# Design review: an antibody Fv against a CHY-type domain

The starting design was an antibody Fv, a pair of heavy-chain (HC) and light-chain (LC) variable domains, that could not be placed on its target with any certainty. That target was a CHY-type domain-containing protein from Corynebacterium, possibly a single domain of it. All structures and outcomes here were predicted by a model, and binding was never measured.

Target sequence: MKIRGAIDAEGRCKHWHSPLDVVANKCANCGEYFACALCHAELTDHEFGPMLVDAPAALCGSCDLEMDYRLYSSVEACPQCGHMFNPGCSAHAGIYFQVTS

Starting design: VH: QVQLQQWGAGLLKPSETLSLTCAVYGGSFSHYYWSWIRQPPGKGLEWIGEITPSGSTNYNPSLKSRVTMSVDTSKNQFSLKVSSVTAADTAVYFCARILSDFGELDVWGKGTTVTVSS VL: QSVLTQPPSASGTPGQRVSISCSGSSSYIGKYIVWWYQQLPGTAPKLLIFFNKHRPSGVPDRFSGSKSGTSASLAISGLRSEDEADYYCAARLLKENISVFGTGTKVTVL

Structure prediction before any mutation:
């Protein structure tokens, strides 16, 4: 899977690249995966479009598993490869997915 | 719940080095970036810079020549030094947590008043 | 260094809508992510709006943010006396990967 803005093979970017920052998100407006929304803002001329909650739009950069919101929000690690995810990401769900809150 | 406690010398003479420390309680140090912000009396906020847990920094270009930030991961602390202070460095200094890849400052310390005498 | 310009003050009566602009050069605002912070008298700032328009948990929905072309805006609908505070926009300079605060707006509730 190609992740725009990544600086390594697991999808970390220059804005945020701790060991746990391997999750990329798909923009509904262009259909591409980005390492983070700041990468999207830098590389594109449109706003980040949130995906439907049942669309596969969160990507584990370590093993390329695609997840919908329900799966992604329910796990602390990739269910396929076991790589830990950053626990702070839930605050940003409304940027990446069409959630009600 | 994450709390930031900050401390350092509050009264300095011109040409001295300002030194402040911020300790992080009740949350992860290694999963976030950390920032210092200052506010001169009666004036607006000025971003000083940011530091990662690995010690990488970005500084406000207008202050970069005089500013050094550091981390002590064993103590969950990060620090600010501003060299060659003048009266213009008199301000309330805040430490803050950078929540995520967007750079938002979601948790703030209570502030430390630093006065540089004339 | 980039400057984000805000009006120095804004005022309204309880129940009114107050809007605060945040302006930079078109190359800055059009490409940059905007945050808003509220600073009540004598306190540290508090995150009010992130990523142009999103509210953290606990921020009332009468606070709203928008960005259009060269300008960002914070609106306070249903103005209340507890909204009397200083408000700062902030932006990330994406190429430099640094942050800058706006000049600040004092909101007075009449």
């Amino acid at each position: 899977m190609k992740i725009r803005g990544a600086i390594d093979a697991e999808g970390r970017c220059k804005h945020w690249h701790s060991p746990l920052d391997v999750v990329a998100n798909k923009c509904a407006n262009c259909g591409e995966y980005f390492a983070c929304a700041l990468c999207h803002a830098e590389l594109t001329d449109h706003e980040f479009g949130p995906m439907l909650v049942d669309a596969p739009a969160a990507l584990c950069g370590s093993c390329d598993l695609e997840m919908d919101y329900r799966l992604y929000s329910s796990v602390e690690a990739c269910p396929q490869c076991g790589h830990m995810f950053n626990p702070g990401c839930s605050a940003h769900a409304g940027i990446y997915f069409q959630v009600t809150s | 719940q994450v709390q930031l406690q900050q401390w350092g010398a509050g009264l300095l003479k011109p040409s001295e080095t300002l030194s402040l420390t911020c300790a992080v309680y009740g949350g992860s140090f290694s999963h976030y970036y950390w920032s210092w912000i200052r506010q001169p009396p009666g004036k607006g906020l000025e971003w000083i810079g940011e530091i990662t847990p690995s010690g990488s920094t970005n500084y406000n270009p207008s202050l970069k020549s005089r500013v050094t930030m550091s981390v002590d991961t064993s103590k969950n602390q990060f620090s600010l030094k501003v060299s060659s202070v003048t009266a213009a460095d008199t301000a309330v200094y805040f430490c803050a947590r950078i929540l995520s890849d967007f750079g938002e400052l979601d948790v703030w310390g209570k502030g430390t008043t630093v006065t540089v005498s004339s | 260094q980039s400057v984000l310009t805000q009006p120095p003050s804004a005022s309204g009566t309880p129940g009114q809508r107050v809007s605060i602009s945040c302006s930079g050069s078109s190359s800055y605002i059009g490409k940059y992510i905007v945050w808003w912070y509220q600073q009540l008298p004598g306190t540290a700032p508090k995150l009010l709006i992130f990523f142009n328009k999103h509210r953290p948990s606990g921020v009332p929905d009468r606070f709203s943010g928008s960005k259009s072309g060269t300008s960002a805006s914070l609106a306070i609908s249903g103005l209340r006396s507890e909204d009397e505070a200083d408000y700062y926009c902030a932006a990330r300079l994406l190429k430099e990967n640094i942050s800058v605060f706006g000049t600040g707006t004092k909101v007075t509730v009449l």

Numbering runs sequentially along each chain and follows no antibody scheme. Binder residues carry HC or LC, and residues without a chain label belong to the target. Each mutant was made from the running best and compared with it.

## LC F51L

LC Phe51, in CDR-L2, had no assignable partners in the uncertain starting complex. Replacing it with leucine ranked worse. The mutant had no reliable placement either, so contacts could not explain the preference for the aromatic ring.

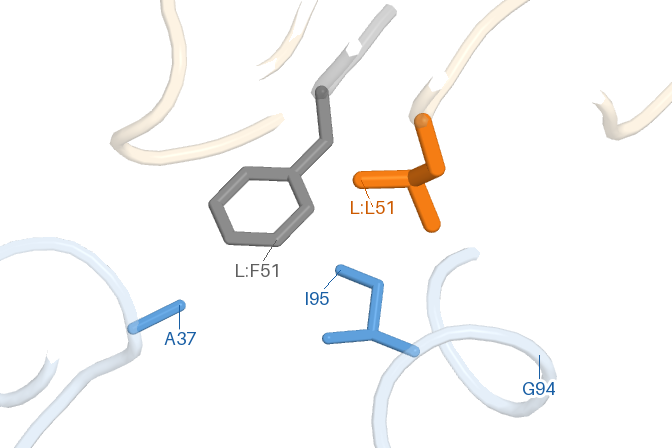
LC F51L is shown with target Ala37, Gly94 and Ile95, with the old side chain in gray, the new one in orange and target residues in blue. These views use one predicted model apiece and draw its polar contacts as dashes; the text follows the consensus of the predictions, so the two can differ.

## LC I33V

LC Ile33 in CDR-L1, likewise without defined contacts, was shortened by a methyl group to valine. The modelled interface improved, and this mutant became the running best. The Fv now had a defined position, with LC Val33 just grazing Leu38 and Ala41. The smaller side chain may have made room for this target helix, since it offered little contact itself.

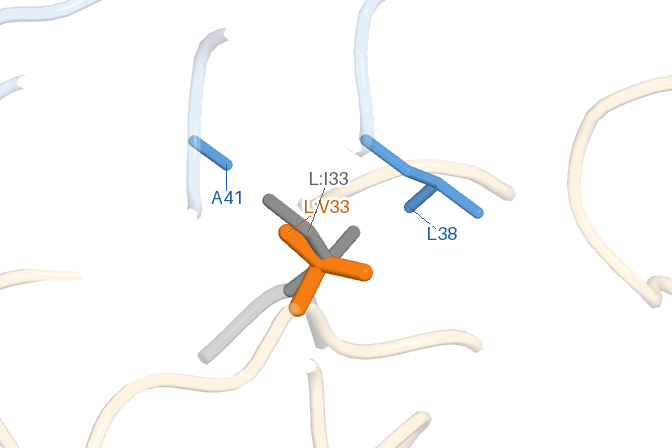
LC I33V is shown with target Leu38 and Ala41.

## HC D101T

Threonine replaced HC Asp101 in CDR-H3. The aspartate had made a backbone hydrogen bond to Trp16 and had both leaned on and hydrogen-bonded to His92, while lying near the like charge of Asp21. Predicted binding was reduced. HC Thr101 only rested against Trp16, which suggested that the lost hydrogen bonds outweighed any relief from repulsion.

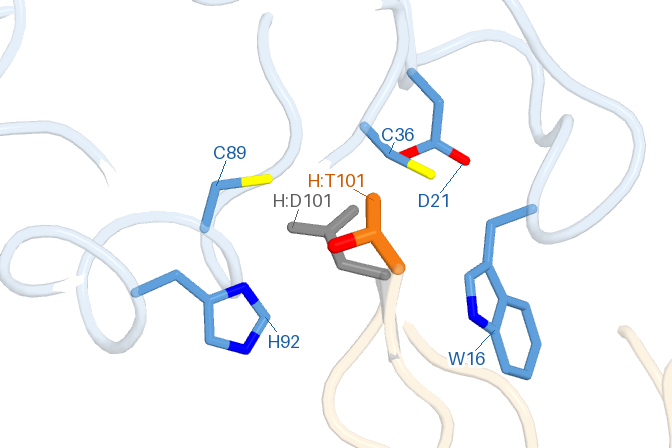
HC D101T is shown with target Trp16, Asp21 and His92.

## HC D101S

The same HC Asp101, bonded to Trp16 and His92, was next changed to serine. This mutant ranked worse, and its placement on the target became uncertain. As with threonine, a short, neutral hydroxyl side chain apparently could not stand in for the carboxylate.

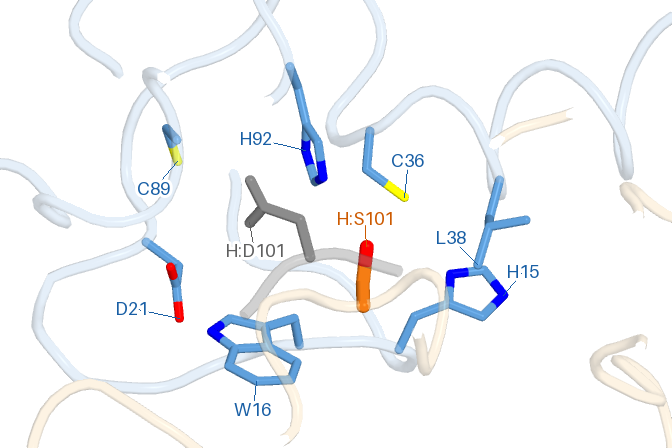
HC D101S is shown among target residues including Trp16, Asp21, Cys36 and His92.

## HC S100P

HC Ser100 in CDR-H3, which only brushed Trp16, Asn86 and His92, became proline. Predicted affinity was far higher, and the mutation was carried forward. HC Pro100 packed against Trp16, Gly88 and Cys89 and made a backbone hydrogen bond to His92.

Its neighbor HC Asp101 left His92 and the repulsive Asp21, meeting Cys36 and hydrogen-bonding to the Ala37 backbone instead. HC His31 also gained a backbone hydrogen bond to Asn86. Proline restricts backbone rotation, so it probably shaped the loop to place the aspartate better while adding nonpolar surface of its own.

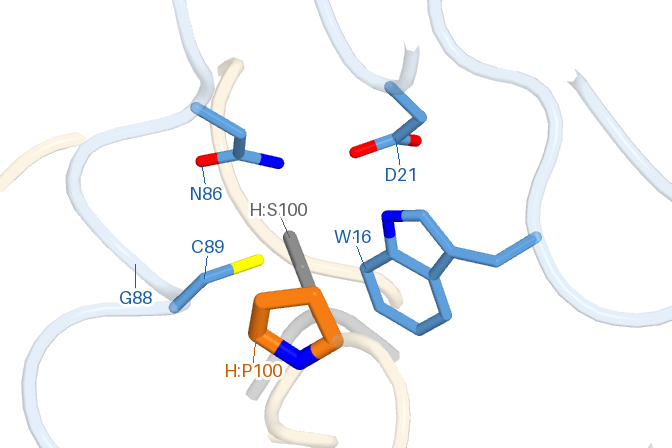
HC S100P is shown with target Trp16, Asn86, Gly88 and Cys89.

## HC D101F

HC Asp101 now lay against Cys36 and Tyr96, hydrogen-bonded to Tyr96 and the Ala37 backbone. Phenylalanine in its place was computed to be unfavorable. The ring touched Trp16, Asp21, Cys36 and Cys89, while HC Pro100 lost Cys89. The new packing apparently did not repay the missing hydrogen bonds.

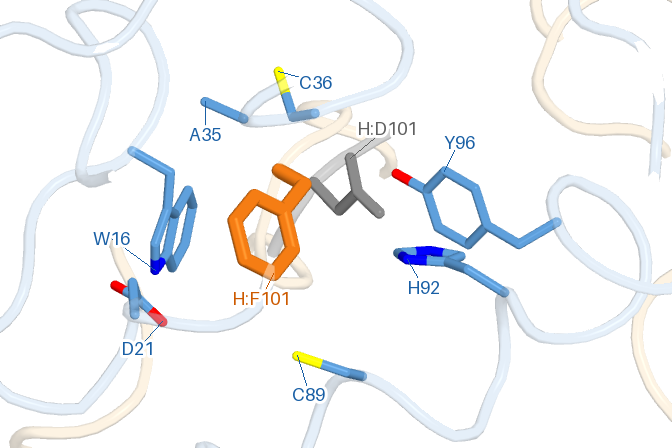
HC D101F is shown with target Trp16, Asp21, Cys36, Cys89 and Tyr96.

## HC Y33F

HC Tyr33 in CDR-H1 rested on Trp16 and hydrogen-bonded to the His17 backbone. When phenylalanine replaced it, removing only the hydroxyl, the modelled interface deteriorated. The ring stayed on Trp16, and HC Asp101 gained a backbone hydrogen bond to that residue, but the link to His17 was gone and was the likely cost.

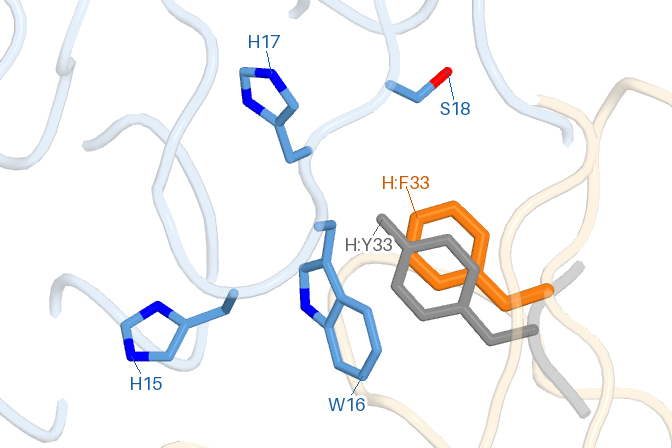
HC Y33F is shown beside target His15, Trp16, His17 and Ser18.

## HC F102Y

HC Phe102 in CDR-H3 sat among Ala37, His92, Ile95 and Tyr96, and the mutation to tyrosine added a hydroxyl to its ring. The mutant ranked worse. It kept the same partners, while HC Asp101 gained a backbone hydrogen bond to Trp16 and HC Glu104 touched His92. These contacts did not explain the result, though burying a hydroxyl in a largely nonpolar site may have been costly.

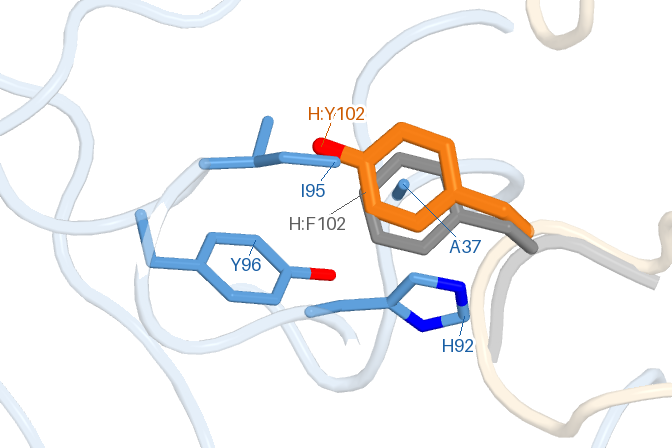
HC F102Y is shown with target Ala37, His92, Ile95 and Tyr96.

## HC D101W

Tryptophan replaced HC Asp101, which had contacted Cys36 and bonded to Tyr96 and the Ala37 backbone. Predicted affinity was lower. The indole spread over Trp16, Asp21, Cys36, Asn86 and Cys89, and HC Pro100 again lost Cys89. Taken with the other substitutions here, this suggested that aspartate's particular hydrogen bonds mattered more than contact area.

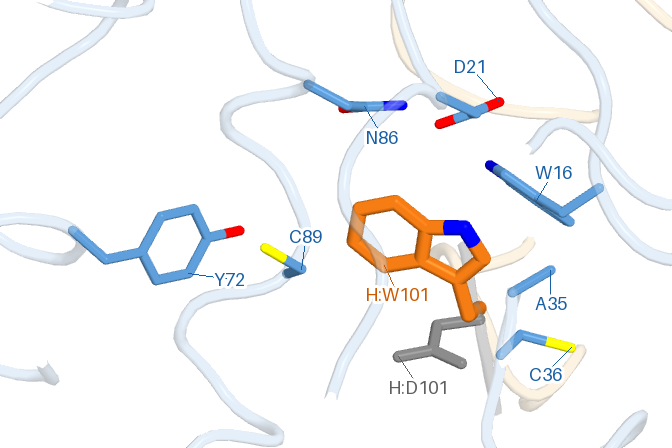
HC D101W is shown with target Trp16, Asp21, Cys36, Asn86 and Cys89.

## LC H54Y

LC His54 in CDR-L2, which lay against Ile95, became tyrosine. Predicted binding improved, making this the running best. LC Tyr54 still touched only Ile95, perhaps covering that nonpolar side chain better with its larger ring.

The heavy-chain contacts also shifted. HC Tyr32 reached Pro87, and HC Tyr33 met Ser18 and bonded to its backbone, while HC His31 lost its bond to Asn86 and HC Pro100 left Gly88 and Cys89. Some of the benefit may therefore have been indirect.

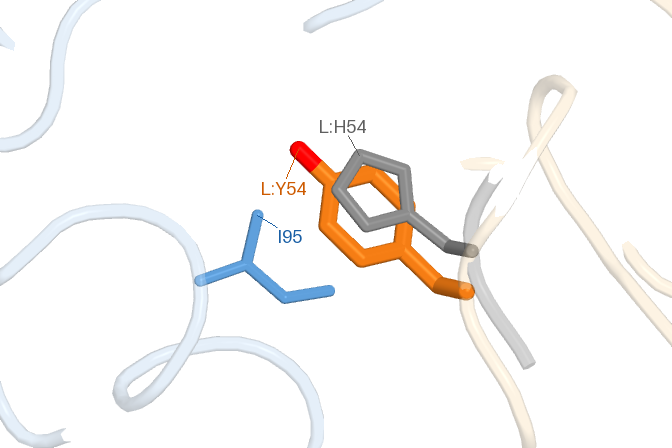
LC H54Y is shown beside target Ile95.

## HC P100D

HC Pro100, by now resting on Trp16 and Asn86, was changed to aspartate. The mutant ranked far worse. HC Asp100 hydrogen-bonded to Asn86 but brought a negative charge close to Asp21. Despite some new packing elsewhere, the hydrogen bonds from HC Tyr33 to Asp21 and from HC Asp101 to the Ala37 backbone disappeared. Repulsion and a less constrained loop probably both contributed.

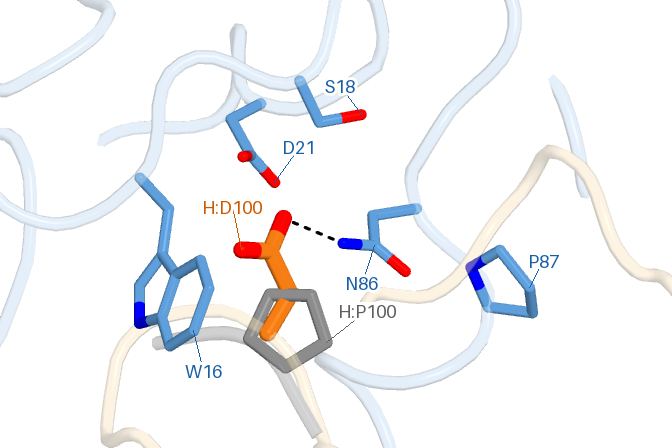
HC P100D is shown with target Trp16, Asp21 and Asn86.

## HC H31V

Valine replaced HC His31, a CDR-H1 residue touching Leu20 and Pro87. The mutation was computed to be unfavorable. HC Val31 kept both partners and added a backbone hydrogen bond to Asn86. Nearby, HC Tyr32 and HC Leu99 lost Pro87, while HC Pro100 regained Gly88 and Cys89. These mixed changes offered no clear cause.

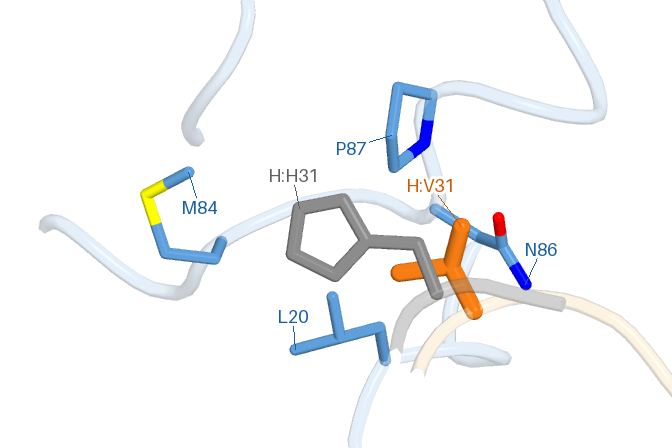
HC H31V is shown with target Leu20, Met84, Asn86 and Pro87.

## HC Y33F with LC Tyr54 present

HC Tyr33 now packed against Trp16 and Ser18 and hydrogen-bonded to Asp21 and the backbones of His17 and Ser18. With phenylalanine substituted in this setting, predicted affinity was far lower. The packing survived, but those hydrogen bonds vanished, as did the salt bridge from LC Lys31 to Asp45. The penalty was larger than before, plausibly because the hydroxyl had become the center of a richer polar network.

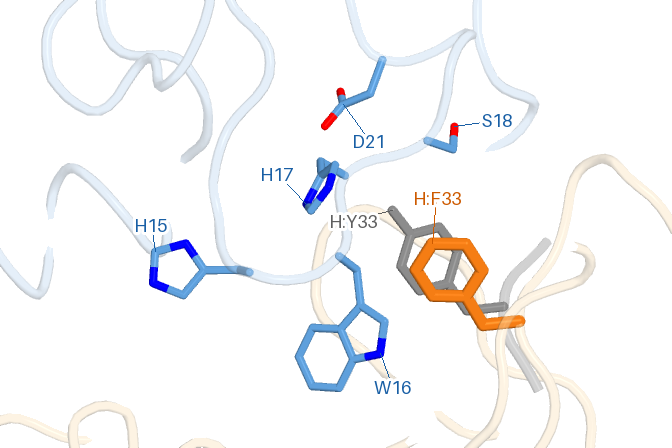
HC Y33F is shown with target Trp16, His17, Ser18 and Asp21.

## LC L94D

LC Leu94 in CDR-L3 covered Leu38, Ala41 and Glu42 and made a backbone hydrogen bond to Lys14. On mutation to aspartate, the modelled interface deteriorated sharply. The backbone bond remained, but LC Asp94 lost Leu38 and Ala41 and sat against the like-charged Glu42. LC Lys31 also let go of Glu42 and Thr44. A carboxylate appeared poorly suited to this nonpolar, acid-edged helix face.

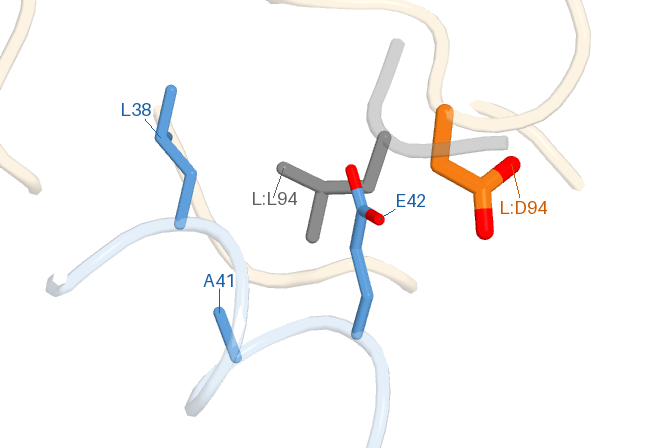
LC L94D is shown with target Leu38, Ala41 and Glu42.

## HC L99E

HC Leu99 in CDR-H3, in contact with Pro87, Gly88 and His92, became glutamate. Predicted binding was essentially unchanged, and leucine was retained. HC Glu99 lay against Cys89 and His92, with contacts both gained and lost elsewhere. These may have offset one another, so the position did not seem to require a hydrophobic side chain.

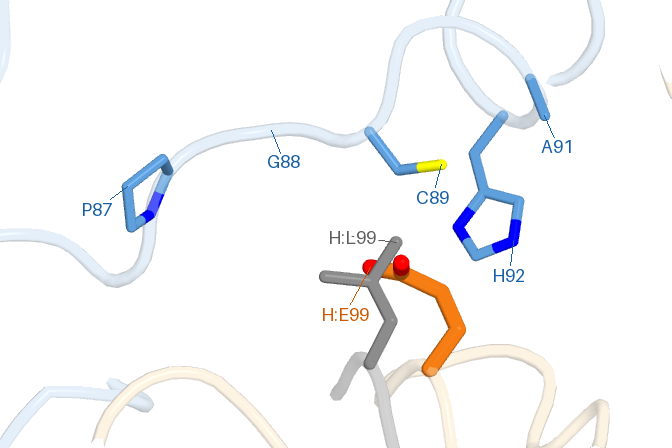
HC L99E is shown with target Pro87, Gly88, Cys89 and His92.

## HC Y32E

Glutamate replaced HC Tyr32, whose only partner from its place in CDR-H1 was Pro87. The mutant ranked about the same and was not carried forward. HC Glu32 made no lasting contact with the target, but HC His31 regained its backbone bond to Asn86 and HC Pro100 returned to Gly88 and Cys89. The ring's contribution was apparently small or easily compensated.

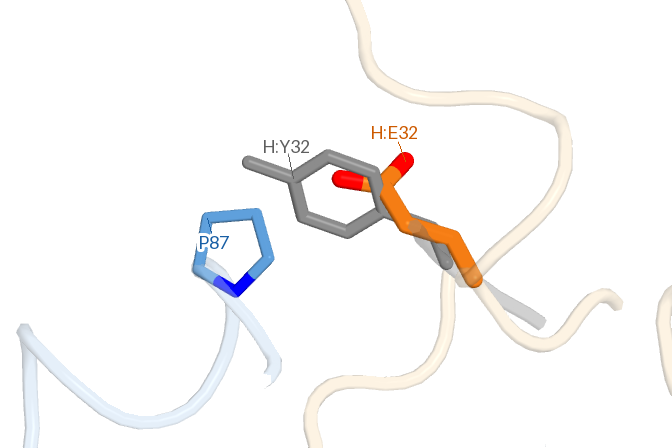
HC Y32E is shown beside target Pro87.

## LC K31G

LC Lys31 in CDR-L1 formed a salt bridge with Asp45, lay along Glu42 and hydrogen-bonded to the backbones of Glu42 and Thr44. With glycine there, predicted binding was reduced. LC Gly31 had no consistent partner, and LC Lys95 lost its backbone hydrogen bond to Lys14. The long, positive side chain had probably tethered the light chain to this acidic stretch.

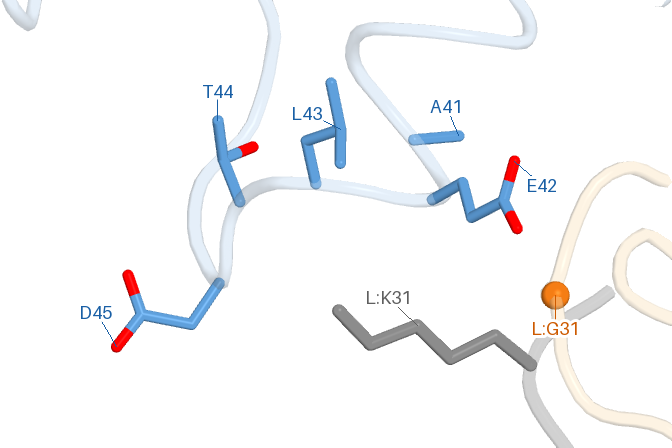
LC K31G is shown with target Glu42, Thr44 and Asp45.

## The final design: LC I33V, HC S100P and LC H54Y

The overall best design combined LC I33V, HC S100P and LC H54Y. It ranked far better than the start and had a confidently predicted interface, with the proline giving the largest step.

Final design: VH: QVQLQQWGAGLLKPSETLSLTCAVYGGSFSHYYWSWIRQPPGKGLEWIGEITPSGSTNYNPSLKSRVTMSVDTSKNQFSLKVSSVTAADTAVYFCARILPDFGELDVWGKGTTVTVSS VL: QSVLTQPPSASGTPGQRVSISCSGSSSYIGKYVVWWYQQLPGTAPKLLIFFNKYRPSGVPDRFSGSKSGTSASLAISGLRSEDEADYYCAARLLKENISVFGTGTKVTVL

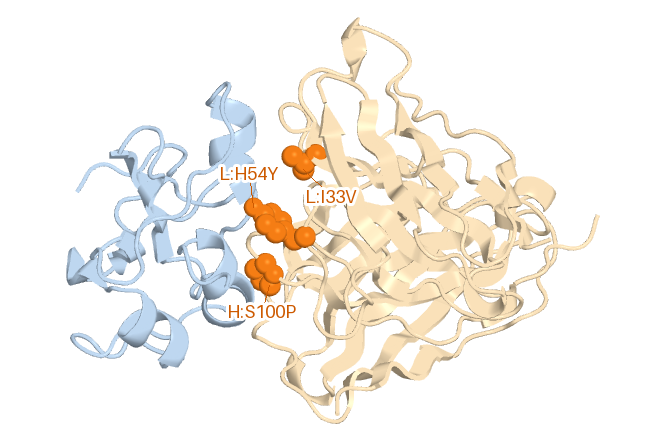
The whole final complex is shown with the target in pale blue, the binder in pale orange and the side chains changed by LC I33V, HC S100P and LC H54Y as orange spheres.

## What this target wants from a binder

The predictions favored a CDR-H3 spanning Trp16 and the helical surface around His92, Ile95 and Tyr96. Among the residues tried, they preferred the rigid HC Pro100, the hydrogen-bonding carboxylate of HC Asp101 and the plain aromatic ring of HC Phe102. HC Tyr33, by contrast, needed its hydroxyl, which engaged His17, Ser18 and Asp21.

On the light chain, they favored nonpolar residues facing the helix around Leu38: LC Leu94, the aromatic LC Phe51 and the compact LC Val33. LC Tyr54 was preferred beside Ile95, and the positive LC Lys31 beside Glu42 and Asp45. LC Lys53 also paired with Glu47 in the model, though it was never varied.

The changes to avoid, by these predictions, were new negative charges near Asp21 or Glu42, removal of the HC Tyr33 hydroxyl, and trading the hydrogen bonds of HC Asp101 for bulk. Acidic residues were not penalized everywhere: HC positions 32 and 99 each accepted glutamate with little predicted effect and appeared to be the freest to vary.